# Interface edits in a nanobody against a peptidase S24/S26A/S26B/S26C domain-containing protein

Target, from Oxalobacteraceae (possibly one domain of the full protein): MTRLCEVLGITPRWLLYGEAERTTADLLPGAMPVHVTGPDDDGHIQIPMVTLRLQAGVTGFQTETDRRDGGTFGVRKRVIAQKNLSPDKLVAIPVQGESMEPALYDGDIVVIDTADKRPVDGVVFAVNYEGEAIVKRLSRDAGDWWLTSDNIDQRKYHRKICRGEACIIVGRVVLRETLRV

Starting nanobody (VHH): QVQLVESGGGLVQAGGSLRLSCAVSGRTVDDLDMGWFRQAPGKEREFVAGIDALFGFRYVADSAKGRFTISRDNAKNSVYLQMDSLKPEDTALYYCAAARRDVDRLLDEPDEYDYWGQGTQVTVSS

In silico complex, binder last:
């Protein structure tokens, strides 16, 4: 866990919190567990953590968030600008399972650009597949789109056809954070 | 442990093309954010192009936009810089750089990279 902290500009927060503040959670809005505070710390955008649900009878999808339950995920503004992303179109979800190893590990956080839903061969997308949010690599083969897993065990993680209302593309995965090194 | 070896530099006439290669060892190339930087004599090291590890986003410096293309070949564990429409001001020592994919990365910041190659010289004659 990397935290960047710097004492510059904390006097107002010390006054607001007081010396007796006992909670360690969210001492500062948008704070990161890193040791530097400066333009980079102040230059973060908070991305909502969401649950992705299919909307009945519609070919689209609906994000279902409870910010208190899901929290947020901070991303440096410069990274968002460098990738030409629109912050208001970004959502974050946790990766579940081992199917995308070694690219993505269980518990990794991925950021999804919901403005980019056009399938592209070889690109990682978040999809709602049969009601569940999953992260897979799309592959174009024999006139169909397929959800493929990066894991070498292709018998266990075999590809699945992405077709119709059972497979709704949520957006392109554009960032990942992992605790594994 | 990670080692980067550049090749493909040389002398070329203005308007010509070169393709630089960066061979990666010690780690698979798709596990690394990769960048190309250059340094002309008496100048600061300058970002040229970068590609992120997992998702293939590319970022090219304004001075190279439309002329240079970065690509990755997982089978050969290499990254390439295709340089077209070369100009004399492109003359520099070109470095390959790499960083592990464990946090968000600014591809154009040299301090964000952990590993550097020795460089390959590109000289563009008038």
């Amino acid at each position: 866990m990397t935290r960047l902290c710097e004492v510059l500009g904390i006097t107002p927060r010390w006054l607001l919190y007081g010396e007796a503040e006992r909670t360690t959670a969210d001492l500062l809005p948008g704070a990161m567990p890193v040791h530097v505070t400066g333009p980079d710390d102040d230059g973060h955008i908070q991305i909502p953590m969401v649950t992705l649900r299919l909307q009945a009878g519609v070919t689209g999808f609906q994000t279902e968030t409870d910010r208190r339950d899901g929290g947020t995920f901070g991303v440096r503004k410069r990274v968002i600008a460098q990738k030409n992303l629109s912050p208001d179109k970004l959502v974050a979800i946790p990766v579940q399972g081992e199917s995308m190893e070694p690219a993505l590990y269980d518990g990794d956080i991925v950021v999804i650009d919901t403005a980019d839903k056009r399938p592209v061969d070889g690109v990682v997308f978040a999809v709602n597949y049969e009601g569940e949010a999953i992260v897979k690599r799309l592959s174009r083969d024999a006139g169909d789109w397929w959800l493929t897993s990066d894991n070498i065990d292709q018998r266990k993680y075999h590809r699945k056809i992405c077709r119709g209302e059972a497979c709704i593309i949520v957006g392109r995965v554009v960032l990942r954070e992992t605790l594994r090194v | 442990q990670v080692q980067l070896v550049e090749s493909g530099g040389g002398l070329v006439q203005a308007g010509g093309s070169l393709r630089l290669s960066c061979a990666v060892s010690g780690r698979t190339v798709d596990d690394l954010d990769m960048g190309w930087f250059r340094q002309a004599p008496g100048k600061e090291r300058e970002f040229v192009a970068g590609i992120d590890a997992l998702f293939g986003f590319r970022y090219v410096a304004d001075s190279a936009k439309g002329r240079f293309t970065i690509s990755r070949d997982n089978a050969k564990n290499s990254v390439y810089l295709q340089m077209d429409s070369l100009k004399p001001e492109d003359t520099a020592l070109y470095y390959c750089a790499a960083a592990r994919r464990d946090v968000d990365r600014l591809l154009d910041e040299p301090d964000e990279y952990d590993y550097w190659g020795q460089g390959t010289q590109v000289t563009v004659s008038s």

The target site combined a helical stretch (R78, V79, Q82, K83), strand residues (R76, V124, R172 to R176) and a loop around P102 and A103. It thus offered nonpolar surface among many positive charges. The binder's CDR2 lay mainly against the strands and K83, while CDR3 reached the helix, R76 and the loop. Numbering is sequential along each chain and follows no antibody scheme.

All structures and binding outcomes here were computer predictions, not measurements. Each variant was compared with its parent, the best design at that point.

## Y59N/R101K

Y59N/R101K scored far below the starting design. In the parent, Y59 of CDR2 rested against target Q82. R101 of CDR3 hydrogen-bonded to the backbone of target P102 and A103 and lay against A103 and the like-charged R176. The variant could not be placed reliably on the target. Asparagine lacks the ring of tyrosine, and lysine offers fewer hydrogen-bond donors than arginine, but this variant did not separate the two effects.

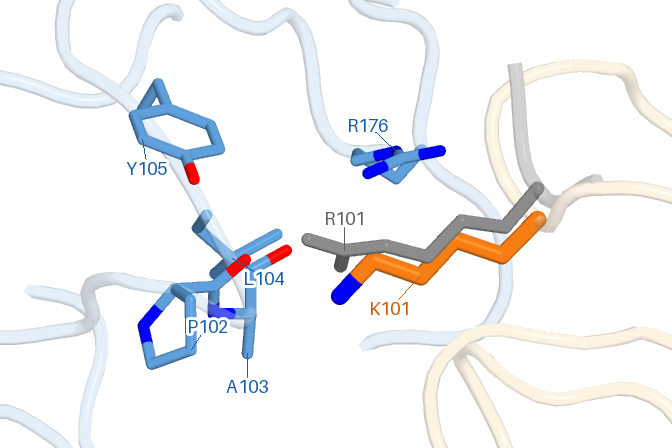
R101K, overlaid on the parent's pose, with the old side chain in gray, the new one in orange and target residues including P102, A103 and R176 in blue. These views use one predicted model apiece and draw its polar contacts as dashes; the text follows the consensus of the predictions, so the two can differ.

## F57V

F57V was predicted to destabilize the complex severely. The F57 ring in CDR2 had contacted target K83, R172 and V174, and no dependable binding geometry emerged with valine. Lysine and arginine have long nonpolar stems that can pack against a ring. Valine, though hydrophobic, was probably too short to span these three residues.

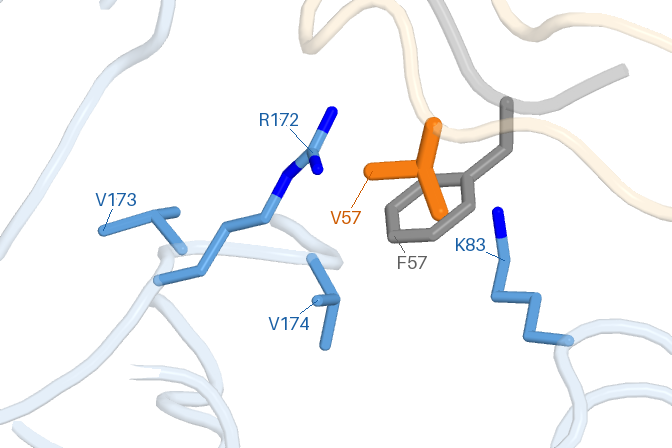
F57V beside target K83, R172, V173 and V174.

## L106Y

The calculation strongly disfavored L106Y. The leucine in CDR3 had nestled against target R76, R78 and V79, whereas the tyrosine variant had no well-defined placement. The longer side chain or its polar hydroxyl may have fitted poorly on a patch formed by a valine and two arginines.

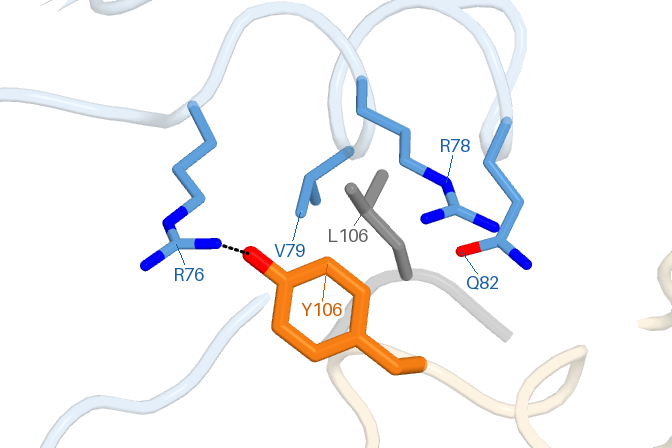
L106Y with target R76, R78, V79 and Q82.

## L107E

L107E scored far below the parent. Binder L107 had leaned on target Q82 and formed a backbone hydrogen bond with it, and the contacts of the glutamate could not be established. Although the site was rich in positive charge, the partner here was neutral. The edit may therefore have given up packing for a charge with no immediate counterpart.

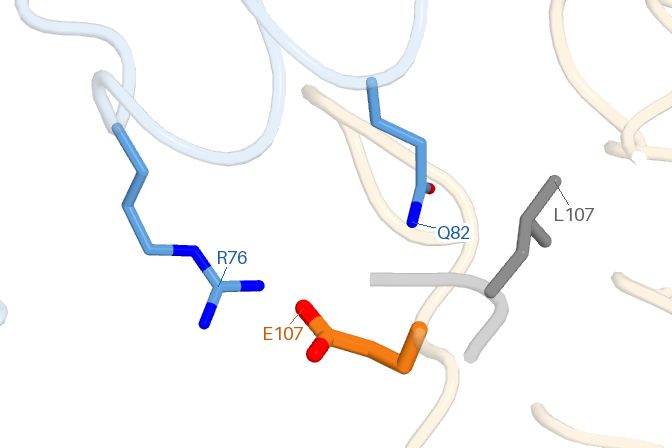
L107E, overlaid on the parent's pose, near target R76 and Q82.

## F57Y

F57Y was disfavored by the calculation, though less heavily than F57V. The edit added only a hydroxyl to the ring that had lain against target K83, R172 and V174, yet the bound arrangement became uncertain. Together, the two variants suggested that this position needed both the reach of a ring and a nonpolar tip, since burying a hydroxyl is costly without a hydrogen-bond partner.

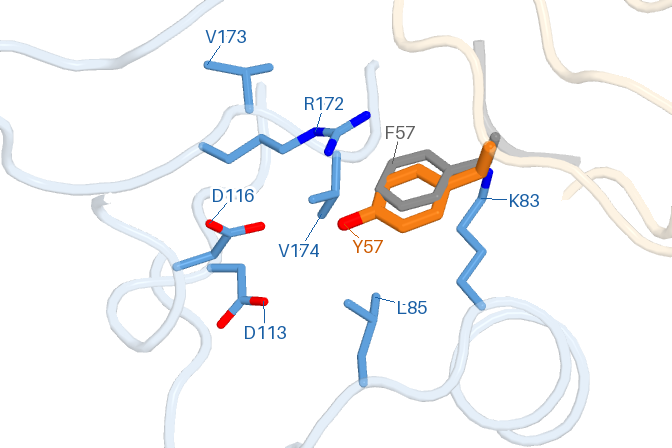
F57Y among target residues including K83, L85, R172 and V174.

## Y59Q

Y59Q was predicted to destabilize the complex greatly. It removed the ring that had rested on target Q82, and no reliable complex was obtained. A flexible amide was presumably a poor substitute for a flat, rigid surface. Loss of this ring might likewise have been enough to account for Y59N/R101K.

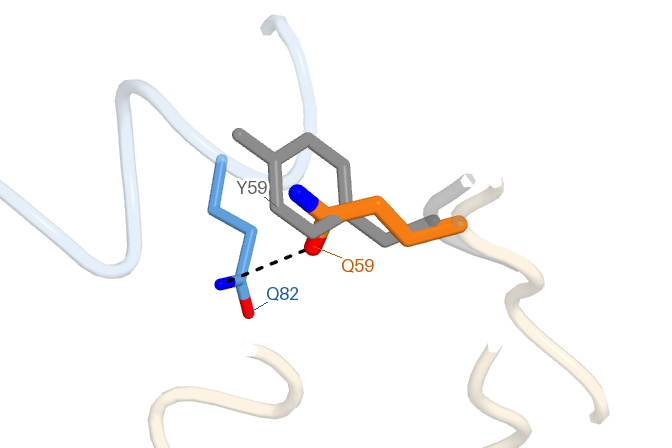
Y59Q next to target Q82.

## L54F/R101K

L54F/R101K scored about level with the parent and was not carried forward. L54 in CDR2 had touched target A103 and R176, while F54 reached only R176. Binder K101 lost the arginine's packing and its hydrogen bonds to the target loop but stayed near the positive charge of R176. Binder F55 also lost contact with R176.

These losses did not explain the unchanged outcome. The R101 hydrogen bonds may have been dispensable, or the larger side chain at position 54 may have compensated.

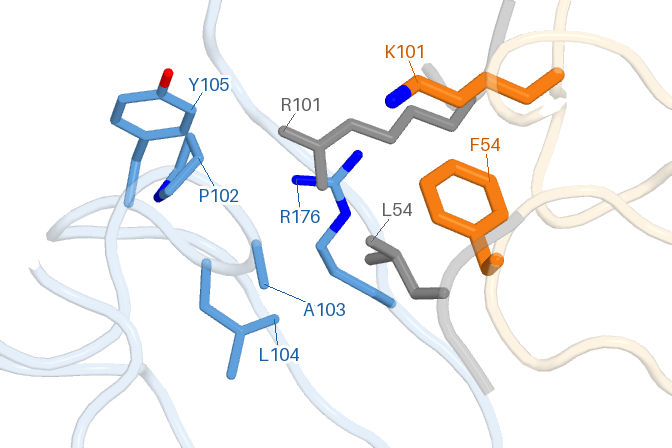
L54F/R101K with target P102, A103, L104, Y105 and R176.

## G56Q/D104R

G56Q/D104R was strongly disfavored. In the parent, G56 of CDR2 had no persistent target contact, and D104 of CDR3 made a backbone hydrogen bond with target R76. The variant's position on the target was unresolved. Reversing a charge beside R76 plausibly introduced repulsion, although replacing the glycine could also have strained or crowded CDR2.

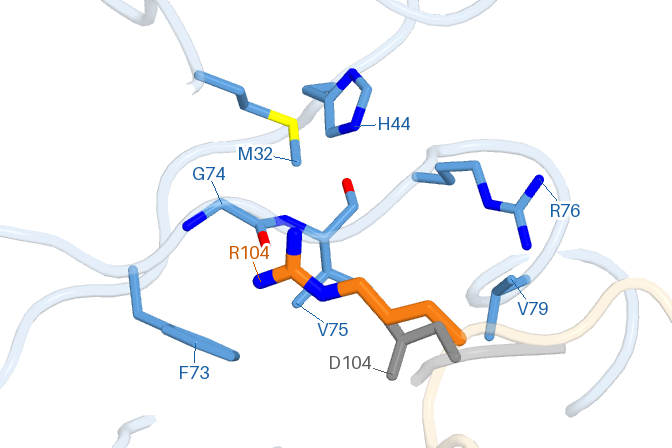
D104R, overlaid on the parent's pose, near target residues including V75, R76 and V79.

## L54W/F57Y

L54W/F57Y scored below the parent. Binder L54 had contacted target A103 and R176, and F57 had contacted target K83, R172 and V174. No trustworthy contacts could be assigned to either replacement. Because F57Y alone had a similar outcome, the tryptophan gave no clear sign of either rescue or further harm.

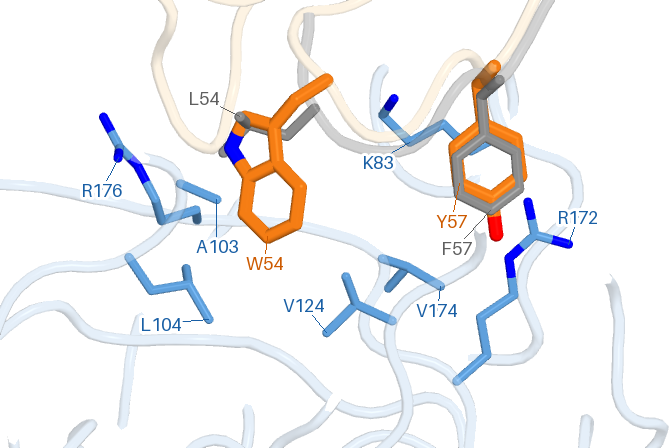
L54W/F57Y among target residues including K83, A103, R172, V174 and R176.

## D52G

A large destabilization was predicted for D52G. The aspartate in CDR2 had formed a salt bridge with target K83, and the glycine variant found no convincing placement. Loss of the charge pair was the simplest explanation, though glycine may also have loosened the loop. The starting design remained the parent.

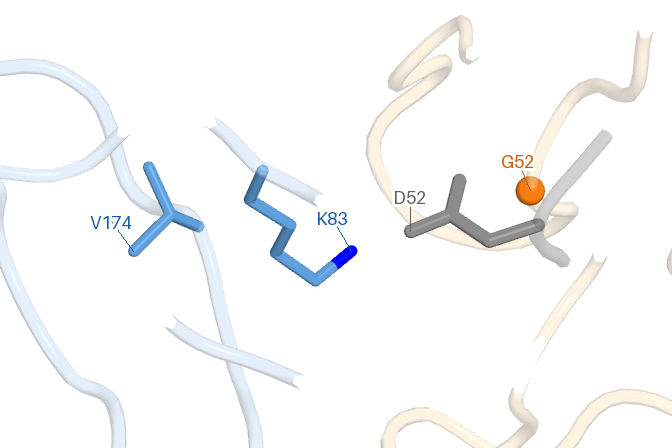
D52G beside target K83 and V174.

## Y59H

Y59H left the predicted stability essentially unchanged and was not retained. Histidine lay against target Q82 as tyrosine had, although binder L107 no longer packed on that residue. Set against the asparagine and glutamine variants, this suggested that an aromatic ring mattered more at position 59 than tyrosine specifically.

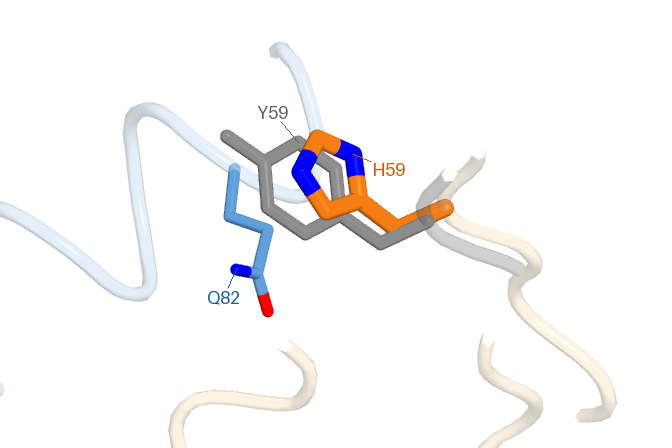
Y59H next to target Q82.

## D52E/L107Y

D52E/L107Y was predicted to stabilize the complex and became the parent. E52 preserved the salt bridge with target K83, and Y107 kept both the packing and the backbone hydrogen bond with target Q82. The contact changes lay elsewhere in the binder: Y59 exchanged its packing on Q82 for a hydrogen bond to K83, and L106 gained contact with Q82.

The longer acid and the broader ring may have let neighboring residues settle better around the target helix. Neither edit was tested alone, so the gain belonged to the pair.

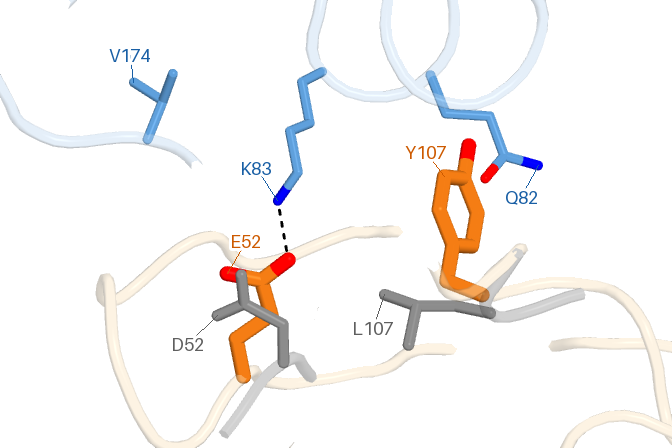
D52E/L107Y with target Q82, K83 and V174.

## G56D/L106F

G56D/L106F scored above the D52E/L107Y parent, and both edits were carried forward. G56 had only grazed target R172, and D56 grazed target V123 and R172. F106 kept the leucine's contacts with target R76, R78 and V79 but not Q82, and binder E112 lost its salt bridge with R76.

The contacts alone did not account for the gain. The added acid may have suited the positive site, or the ring may have covered its patch more fully. The contrast with L106Y pointed to the hydroxyl, more than the ring, as the earlier problem, although the parents differed and G56D was also present here.

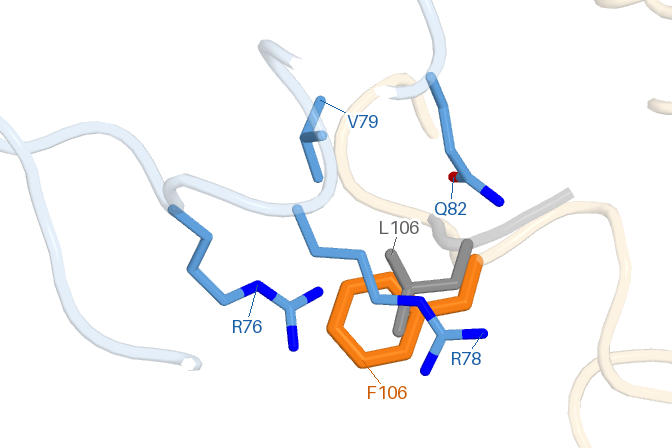
L106F with target R76, R78, V79 and Q82.

## V103S

The calculation strongly favored V103S, which became the parent. V103 in CDR3 had packed against target L175 and R176. Serine kept the L175 contact and replaced the packing on R176 with a hydrogen bond to its backbone. A small hydroxyl-bearing side chain can approach a strand closely and satisfy a backbone polar group, which a valine side chain cannot do. This probably underlay the large gain from a single edit.

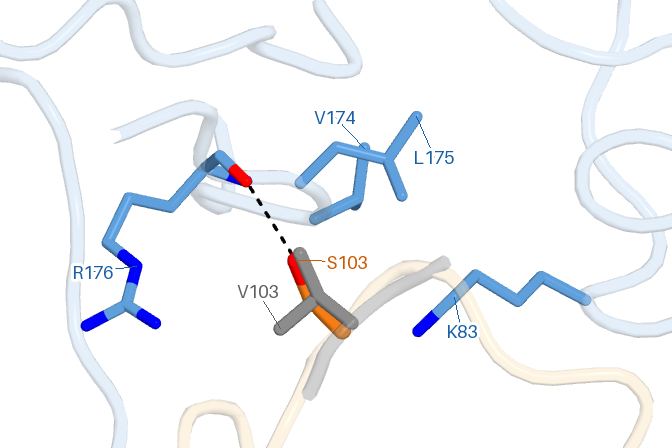
V103S beside target K83, V174, L175 and R176.

## F55V/F106Q

F55V/F106Q scored far below the parent and was discarded. F55 in CDR2 had spread across target L104, V124 and V173 through R176, with a backbone hydrogen bond to R172. Binder F106 had covered target R76, R78 and V79. With both rings removed, no credible bound structure emerged. Loss of nonpolar packing in two regions was the likely cause, but the share of each edit remained unknown.

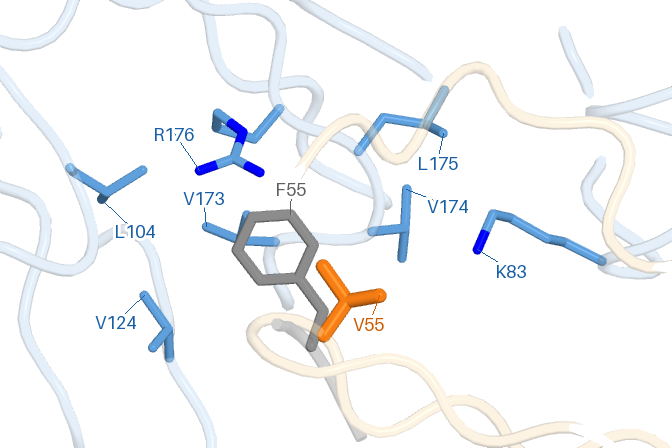
F55V among target residues including L104, V124 and V173 through R176.

## The D52E/G56D/V103S/L106F/L107Y design

Best design overall: QVQLVESGGGLVQAGGSLRLSCAVSGRTVDDLDMGWFRQAPGKEREFVAGIEALFDFRYVADSAKGRFTISRDNAKNSVYLQMDSLKPEDTALYYCAAARRDSDRFYDEPDEYDYWGQGTQVTVSS

This design scored far above the starting nanobody, and its interface was predicted with confidence. In its modelled complex, binder D56 made a backbone hydrogen bond with target R172, D104 formed a salt bridge with target R76, and Y59 touched both target Q82 and K83.

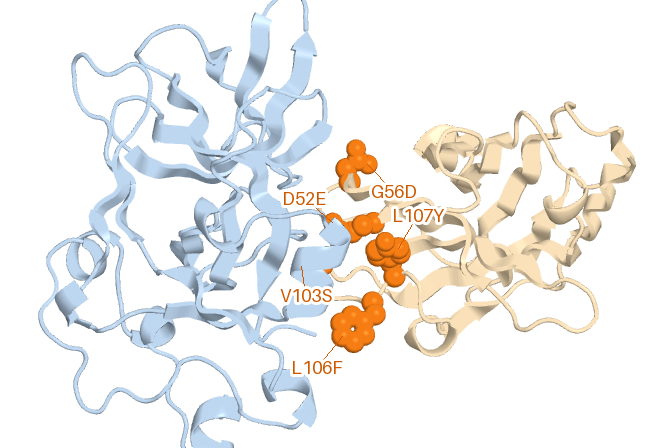
The whole final complex, with the target in pale blue, the binder in pale orange and side chains that differ from the start as orange spheres.

## What the target wants from a binder

The predictions favored nonpolar rings bordered by acids. Binder F55 and F57 covered the target strand around V174, and F106 covered the patch at target V79. Beside target Q82, the preference was for an aromatic ring at binder position 59 and a large uncharged residue at 107. Acids at binder positions 52 and 104 paired with target K83 and R76, while the unedited D108 and E109 paired with target R78. The clearest single gain came from serine at 103, a small polar residue able to hydrogen-bond to the target backbone. Positions 54 and 101 appeared more tolerant.

The predictions argued against valine at binder position 57, tyrosine at 57 or 106, an amide at 59, glutamate at 107 and removal of the acid at 52. On the weaker evidence of paired edits, they also disfavored a positive charge at 104 and loss of the rings at 55 and 106.